Interviewer: The target is a HotDog ACOT-type domain-containing protein from an unclassified Acidovorax, possibly just one domain of it: MDTENIPAPGDGLQTVLRTIPMPADLGIGGQIPIGWVLAQLDQAGAVLPGGHFSRNVALVQIDAIEIEAMPRLGDFVTFRARLLDAGTEHARVEVQALRTSRGGQGQEQGLEQEQEQEQEQEQILRTCLVYVPLPAEDSTPD

The starting design is a 91-residue minibinder: HHRRGRLRYRLYVAVIPYRSRRPDGGRGFRPLYLPIGSDDPDFEPKTDEEIWQYILSRADSEEQARRMWAYFEENYGEIARRYREAAAARR

Modelled complex:
């Protein structure tokens, strides 16, 4: 027993999107801009609500976002989510984004400093989003 | 003010719902979202002009842009101004 600070697998969050920032995503100064992150967040957040309603959804609210890190070129960015509250008119979803720097360990120095973590995972952000269903375009009663 | 290795900020983002469907089935379903406030000391809030130009570039017409602006102003305008004032005061 002794799970202390580890996010338990039972936190209810599931992976809904994995993505990799590319050189074309860089902003001025070589950083990934917050706009890229927000676009990925919306795409990730729509997955579970879209499944719940079985139709396209629209984002209508983002709670204040707790930003703890920014992704960098070469990171794997993983979005995990769970439905918090879902009815017929709206769905609330909790989303977590994580960065993992697996591909970068060998490129600068694979010297004798292989003591680095074999898995470097860091939370980028956490927030809640609210989505509403859009009319079903393919089931119209025309 | 001395933080290293850990970035910890809250970001407040405006969401402007836009539910117009286009005949080509295209991009009218995507909401606009813009950061309008943060306690990050390096955050630079967007001006009203920058926000308006962004809305205008995404709208199907100026008429739609004005409705989207009205939504933003009604739901976020006061908060956005307060964040701009707070950022200016921190300088």

How does it sit?

Designer: All structures and binding effects here are computed, not measured. The binder's first strand runs along a target strand, its Tyr9 and Leu11 forming backbone hydrogen bonds with target Ile67 and Ile65. Binder Arg10 makes a salt bridge with Glu66, while Leu11, Val13 and Val15 cover a largely hydrophobic surface including target Ile34, Leu38 and Leu59 through Ile62. On the binder's second strand, Phe29 meets target Leu134, and Tyr33 rests against Leu38 and Asp42. This design is our first template.

Interviewer: What happens with P31F+Y33W?

Designer: Predicted affinity decreases sharply. Binder Pro31 only grazes target Asp42 and Leu59, beside Tyr33. With both enlarged, no reliable binding arrangement emerges. The bigger rings may crowd this patch, though either mutation could be responsible.

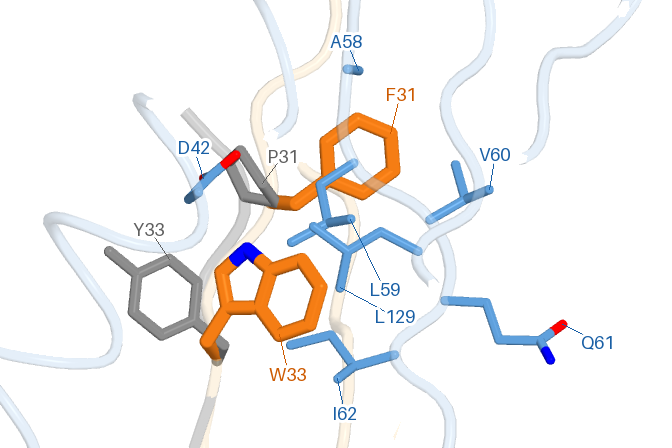
Y33W and P31F overlaid on the template's pose near target Asp42 and Leu59, with old side chains gray, new ones orange and target residues blue. Each close-up shows one of several predicted models, with close polar atoms joined by dashes; only those that persist from model to model count as bonds in the text.

Interviewer: And Y33F+R58N+N75R?

Designer: The modelled interaction gets much stronger, and this becomes the template. Binder Phe33 keeps target Leu38 and Asp42 and adds Leu59 and Ile62, so losing the hydroxyl may let the ring settle among hydrophobic side chains. On the binder's second helix, Arg75 gains a hydrogen bond to target Gln61 that Asn75 lacks. Binder position 58 has no lasting contact either way, and Leu7 loses target Ala69. The credit can't be divided among the mutations.

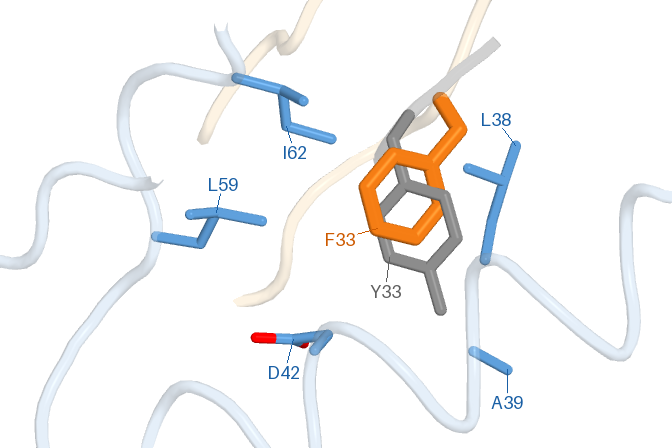
Y33F with target Leu38, Asp42, Leu59 and Ile62.

Interviewer: What does R4L+E44V do?

Designer: It is predicted to impair binding severely. Both are binder loop residues with no stable hold on the target, yet the variant can't be docked with confidence. Each mutation swaps a charge for a hydrophobic group, but the contacts don't explain the loss.

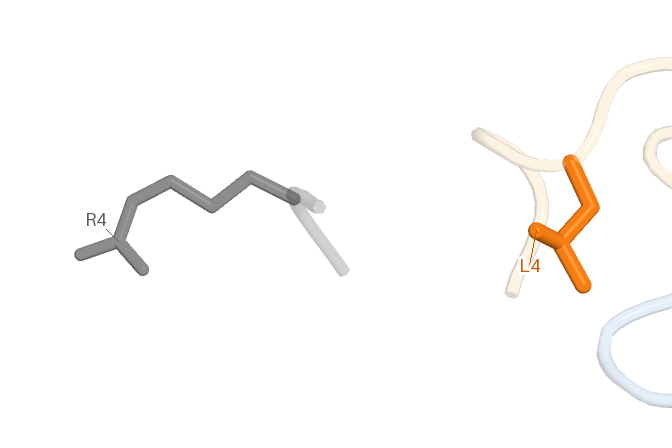
R4L overlaid on the template's pose, with no target residue near enough to draw.

Interviewer: Next comes R10Y+F29M.

Designer: Predicted affinity drops steeply, and the binder's placement becomes uncertain. Its Arg10 lies against target Ala64 and pairs with Glu66, a salt bridge tyrosine cannot make. Its Phe29 rests on target Ala58 and Leu134, where flexible methionine may be a poor substitute for a flat ring.

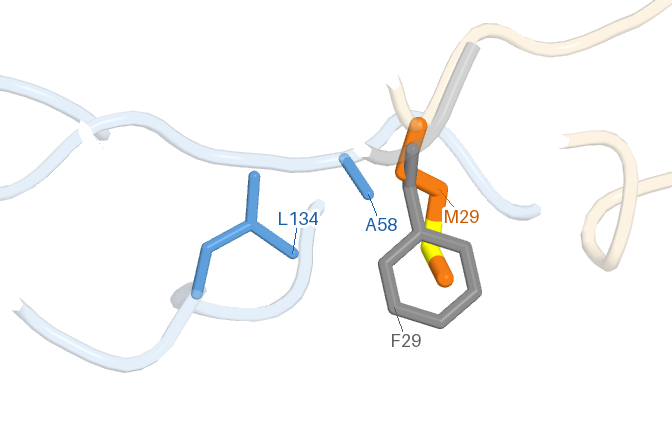
F29M overlaid on the template's pose beside target Ala58 and Leu134.

Interviewer: How does V15T+P17D+R75G fare?

Designer: The modelled interaction gets far weaker, with no dependable pose. Binder Val15 covers target Leu59 through Ile62, and Pro17 brushes Leu59 and Val60. Threonine and aspartate bring a hydroxyl and a charge to that mostly nonpolar surface, while glycine cannot replace Arg75's hydrogen bond to target Gln61. Any of these could contribute.

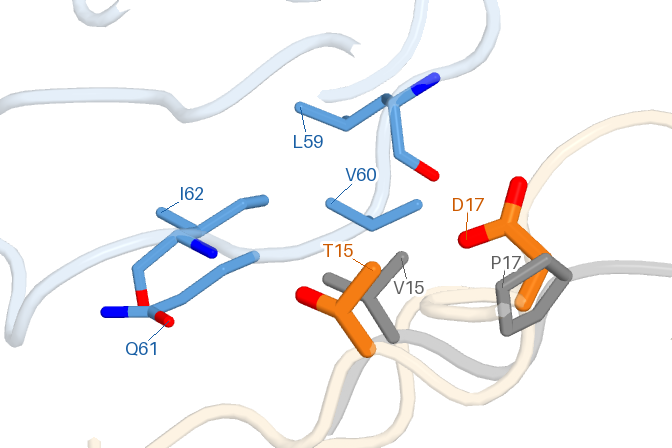
V15T and P17D overlaid on the template's pose along target Leu59 through Ile62.

Interviewer: What about V13E+R19S?

Designer: Predicted affinity falls a long way, and no convincing complex forms. Binder Val13 sits on target Leu38, whereas Arg19 hardly reaches Asp138. Burying glutamate's charge against a leucine seems the likelier problem, although it isn't tested alone.

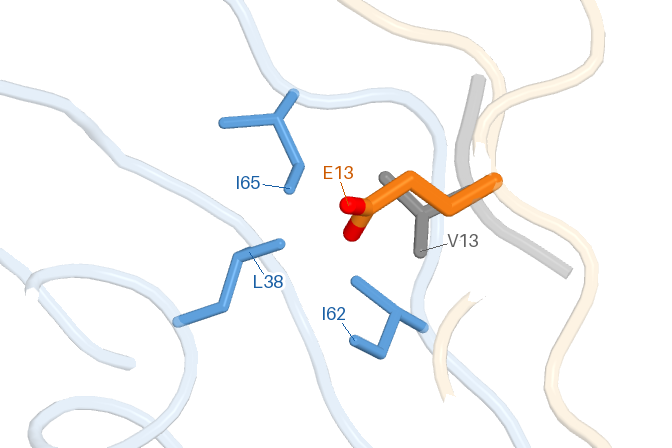
V13E overlaid on the template's pose near target Leu38, Ile62 and Ile65.

Interviewer: Then L7H+Y9K?

Designer: That pair is predicted to impair binding greatly. Binder Lys9 keeps the backbone hydrogen bond to target Ile67 but loses tyrosine's packing against it. His7 gives up leucine's faint contact with target Ile67 through Ala69. Binder Leu11 picks up Ile67, apparently without compensating. This suggests that strand pairing needs side-chain packing to support it.

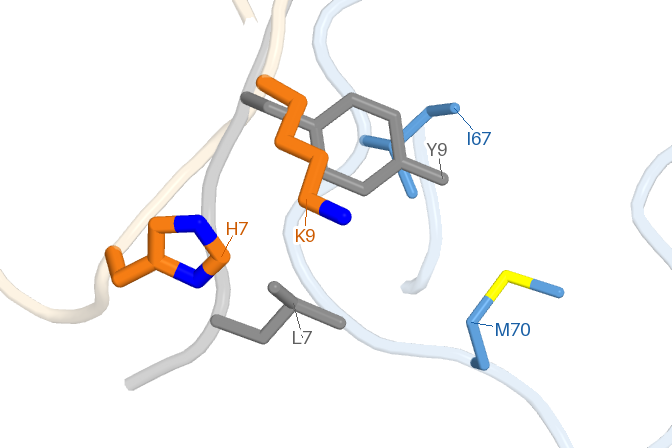
Y9K and L7H near target Ile67 and Met70.

Interviewer: Where does H1F+G28M lead?

Designer: To a much weaker modelled interaction, without a trustworthy pose. Binder His1 makes no persistent contact, and Gly28, in the second strand, only skims target Asp138. Glycine allows backbone shapes that methionine disfavors, but the contacts offer no clear explanation.

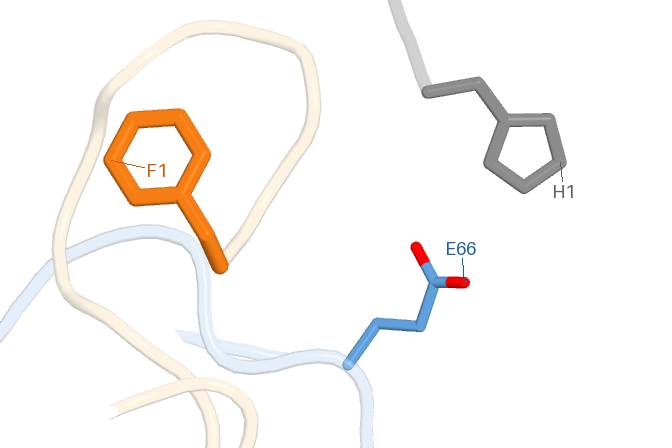
H1F overlaid on the template's pose near target Glu66.

Interviewer: What is the result of Y9L+R10E+L11A?

Designer: A large decrease in predicted affinity, with the docking unresolved. These binder residues form the stretch paired with the target's strand. Leucine removes the ring lying on target Ile67, glutamate puts a like charge opposite Glu66, and alanine has much less reach toward target Ile34. All are plausible costs, inseparable here.

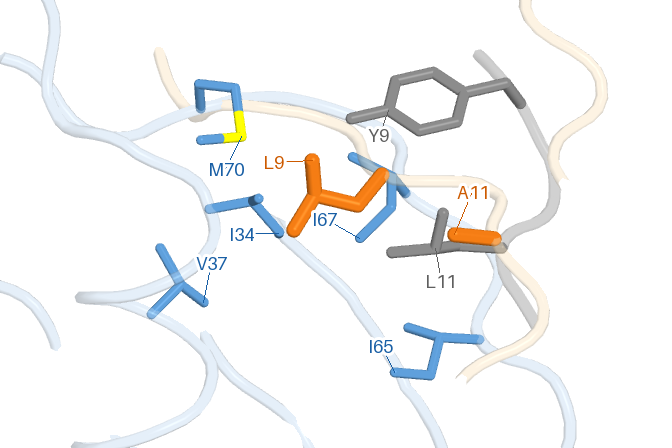
Y9L and L11A overlaid on the template's pose near target Ile34, Ile65 and Ile67.

Interviewer: And R6L+R10H+F29H?

Designer: Again the modelled interaction weakens markedly, leaving no credible pose. Binder Arg6 is only loosely near target Glu68 and Glu122. At binder position 10, histidine is shorter than arginine and mostly neutral, so it probably cannot sustain the Glu66 salt bridge. At 29, it offers target Ala58 and Leu134 a smaller, more polar ring.

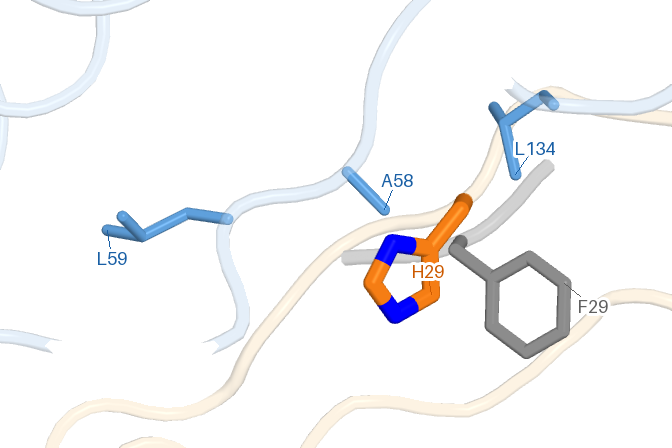
F29H with target Ala58, Leu59 and Leu134.

Interviewer: How about L11V+R75E?

Designer: Predicted affinity decreases heavily, and the binder finds no well-defined position. Its Leu11 bonds to the backbone of target Ile65 and reaches Ile34. Valine suits a strand but may be too short for that reach. Glutamate also reverses the charge of the binder residue bonded to target Gln61, so the blame is uncertain.

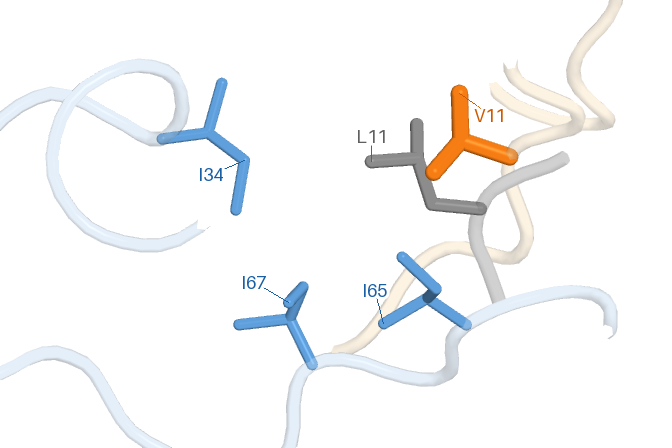
L11V with target Ile34, Ile65 and Ile67.

Interviewer: What follows from Y9I+V15L?

Designer: These mutations are predicted to impair binding badly, with no settled pose. Isoleucine removes binder Tyr9's ring from target Ile67. Leucine is longer than Val15 and branches farther out, which may fit poorly over target Leu59 through Ile62. Hydrophobicity alone seems insufficient for at least one of these sites.

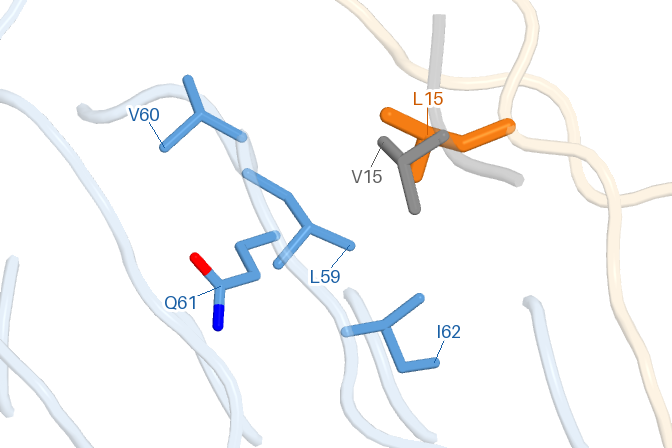
V15L with target Leu59, Val60, Gln61 and Ile62.

Interviewer: Now Y12N+F33Y+R75N.

Designer: The modelled interaction gets considerably weaker. Binder Asn12 still touches target Ala64, as tyrosine does. Tyr33 gains a hydrogen bond to target Asp42 but loses Ile62, and Asn75 drops the bond to Gln61. Reversing two of the earlier mutations supports the value of Phe33, Arg75 or both, though Y12N clouds the comparison.

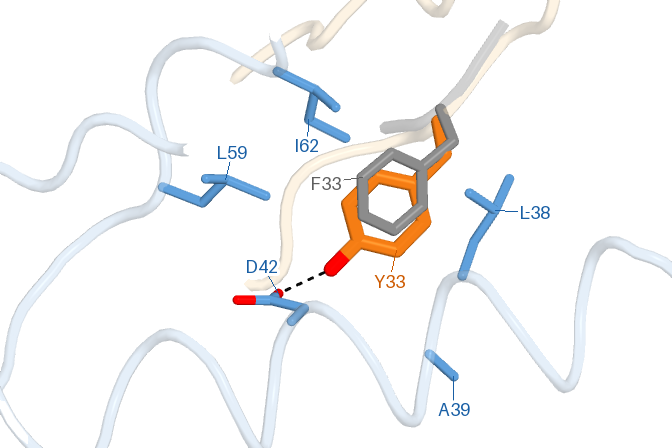
F33Y with target Leu38, Asp42, Leu59 and Ile62.

Interviewer: What does R19Y+L34I bring?

Designer: Predicted affinity increases, and this becomes the template. Binder Tyr19 loses arginine's marginal contact with target Asp138, and binder position 34 has no consistent contact as leucine or isoleucine. The contacts therefore don't explain the gain. Tyrosine and isoleucine both favor strands and might steady the binder's own sheet, but that is conjecture.

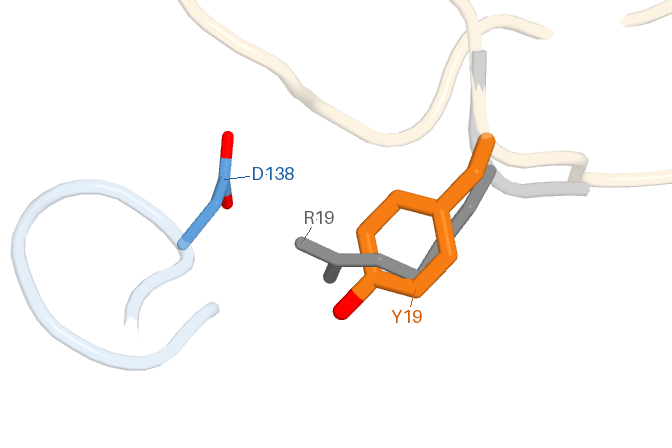
R19Y near target Asp138.

Interviewer: And G26R+P31T?

Designer: Predicted affinity is essentially unchanged, so the template stays. Binder position 26 remains off the interface, while Thr31 trades proline's packing on target Leu59 for a hydrogen bond to Asp42. The pose shifts: binder Phe33 regains target Asp42, which it lacks in the current template, and Val13 loses Ile62. The gains and losses may cancel.

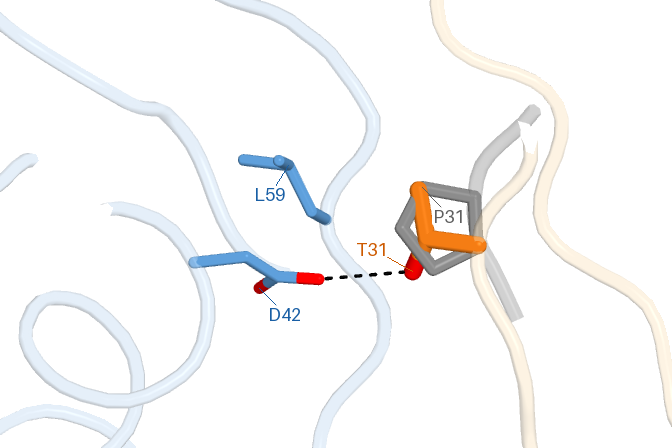
P31T with target Asp42 and Leu59.

Interviewer: What happens with R8Q+L11N?

Designer: The modelled interaction becomes far weaker, and the pose is unreliable. Binder Arg8 lies against target Glu68, and glutamine removes its complementary charge. Leu11 now contacts target Ile34 and Ile67, an unwelcoming setting for asparagine's amide. Alanine, valine and asparagine at this position all accompany large losses, which points to leucine, although each comes with other mutations.

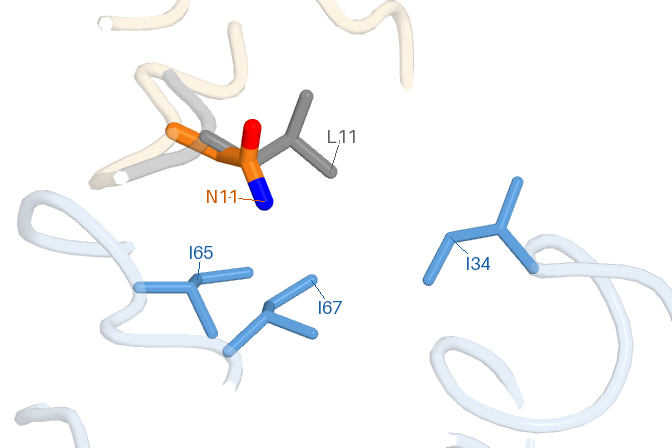
L11N overlaid on the template's pose near target Ile34, Ile65 and Ile67.

Interviewer: And Y12H+E73L+R81A?

Designer: The modelled interaction holds about level, and the template is kept. Binder His12 loses tyrosine's contact with target Ala64, and Val13 loses Ile62. Positions 73 and 81, on the binder's second helix, stay clear of the target before and after. The Ala64 contact appears dispensable in this combination.

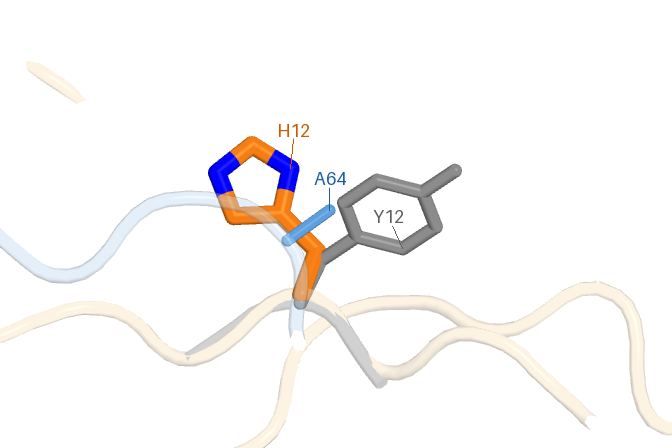
Y12H beside target Ala64.

Interviewer: Which design comes out best overall?

Designer: The one carrying Y33F+R58N+N75R from round two and R19Y+L34I from round fourteen. Its predicted affinity is far above the starting design's, and its modelled interface is confident. Its sequence is: HHRRGRLRYRLYVAVIPYYSRRPDGGRGFRPLFIPIGSDDPDFEPKTDEEIWQYILSNADSEEQARRMWAYFEERYGEIARRYREAAAARR

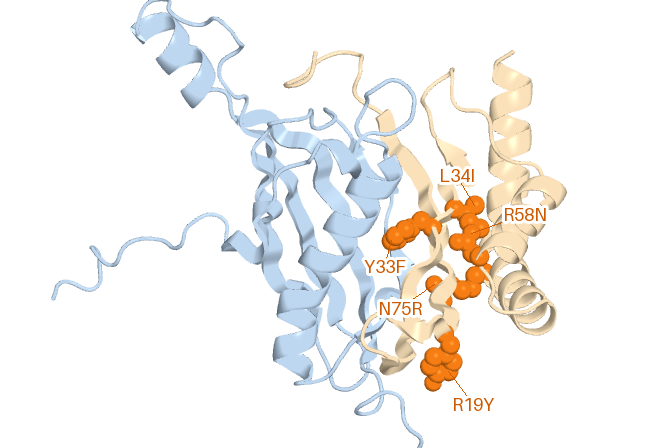
The whole final complex, with the target pale blue, the binder pale orange and side chains that differ from the start shown as orange spheres.

Interviewer: So what does this target want from a binder?

Designer: The predictions favor a strand paired with target Ile65 and Ile67 and backed by well-fitted side chains. On the binder, that means an aromatic Tyr9 over target Ile67, Leu11 reaching Ile34 and Ile67, and compact valines at 13 and 15 covering Leu38 and Leu59 through Ile62, with Pro17 on Val60. The second strand supplies phenylalanines: Phe29 on target Leu134, and Phe33 on Leu38, Leu59 and Ile62.

The target's acidic residues get complementary partners, with binder Arg10 at Glu66, Arg8 at Glu68 and His2 hydrogen-bonded to Glu122. Binder Arg75 arrives with the largest predicted gain, but its bond to target Gln61 is not a steady feature of the best design. Binder positions 12, 26, 31, 73 and 81 tolerate some change.

The predictions argue against putting polar or charged groups on the hydrophobic face, shortening Leu11, removing Arg10's charge, or enlarging positions 31 and 33 together. Since every round combines mutations, these preferences are inferences from the overall pattern.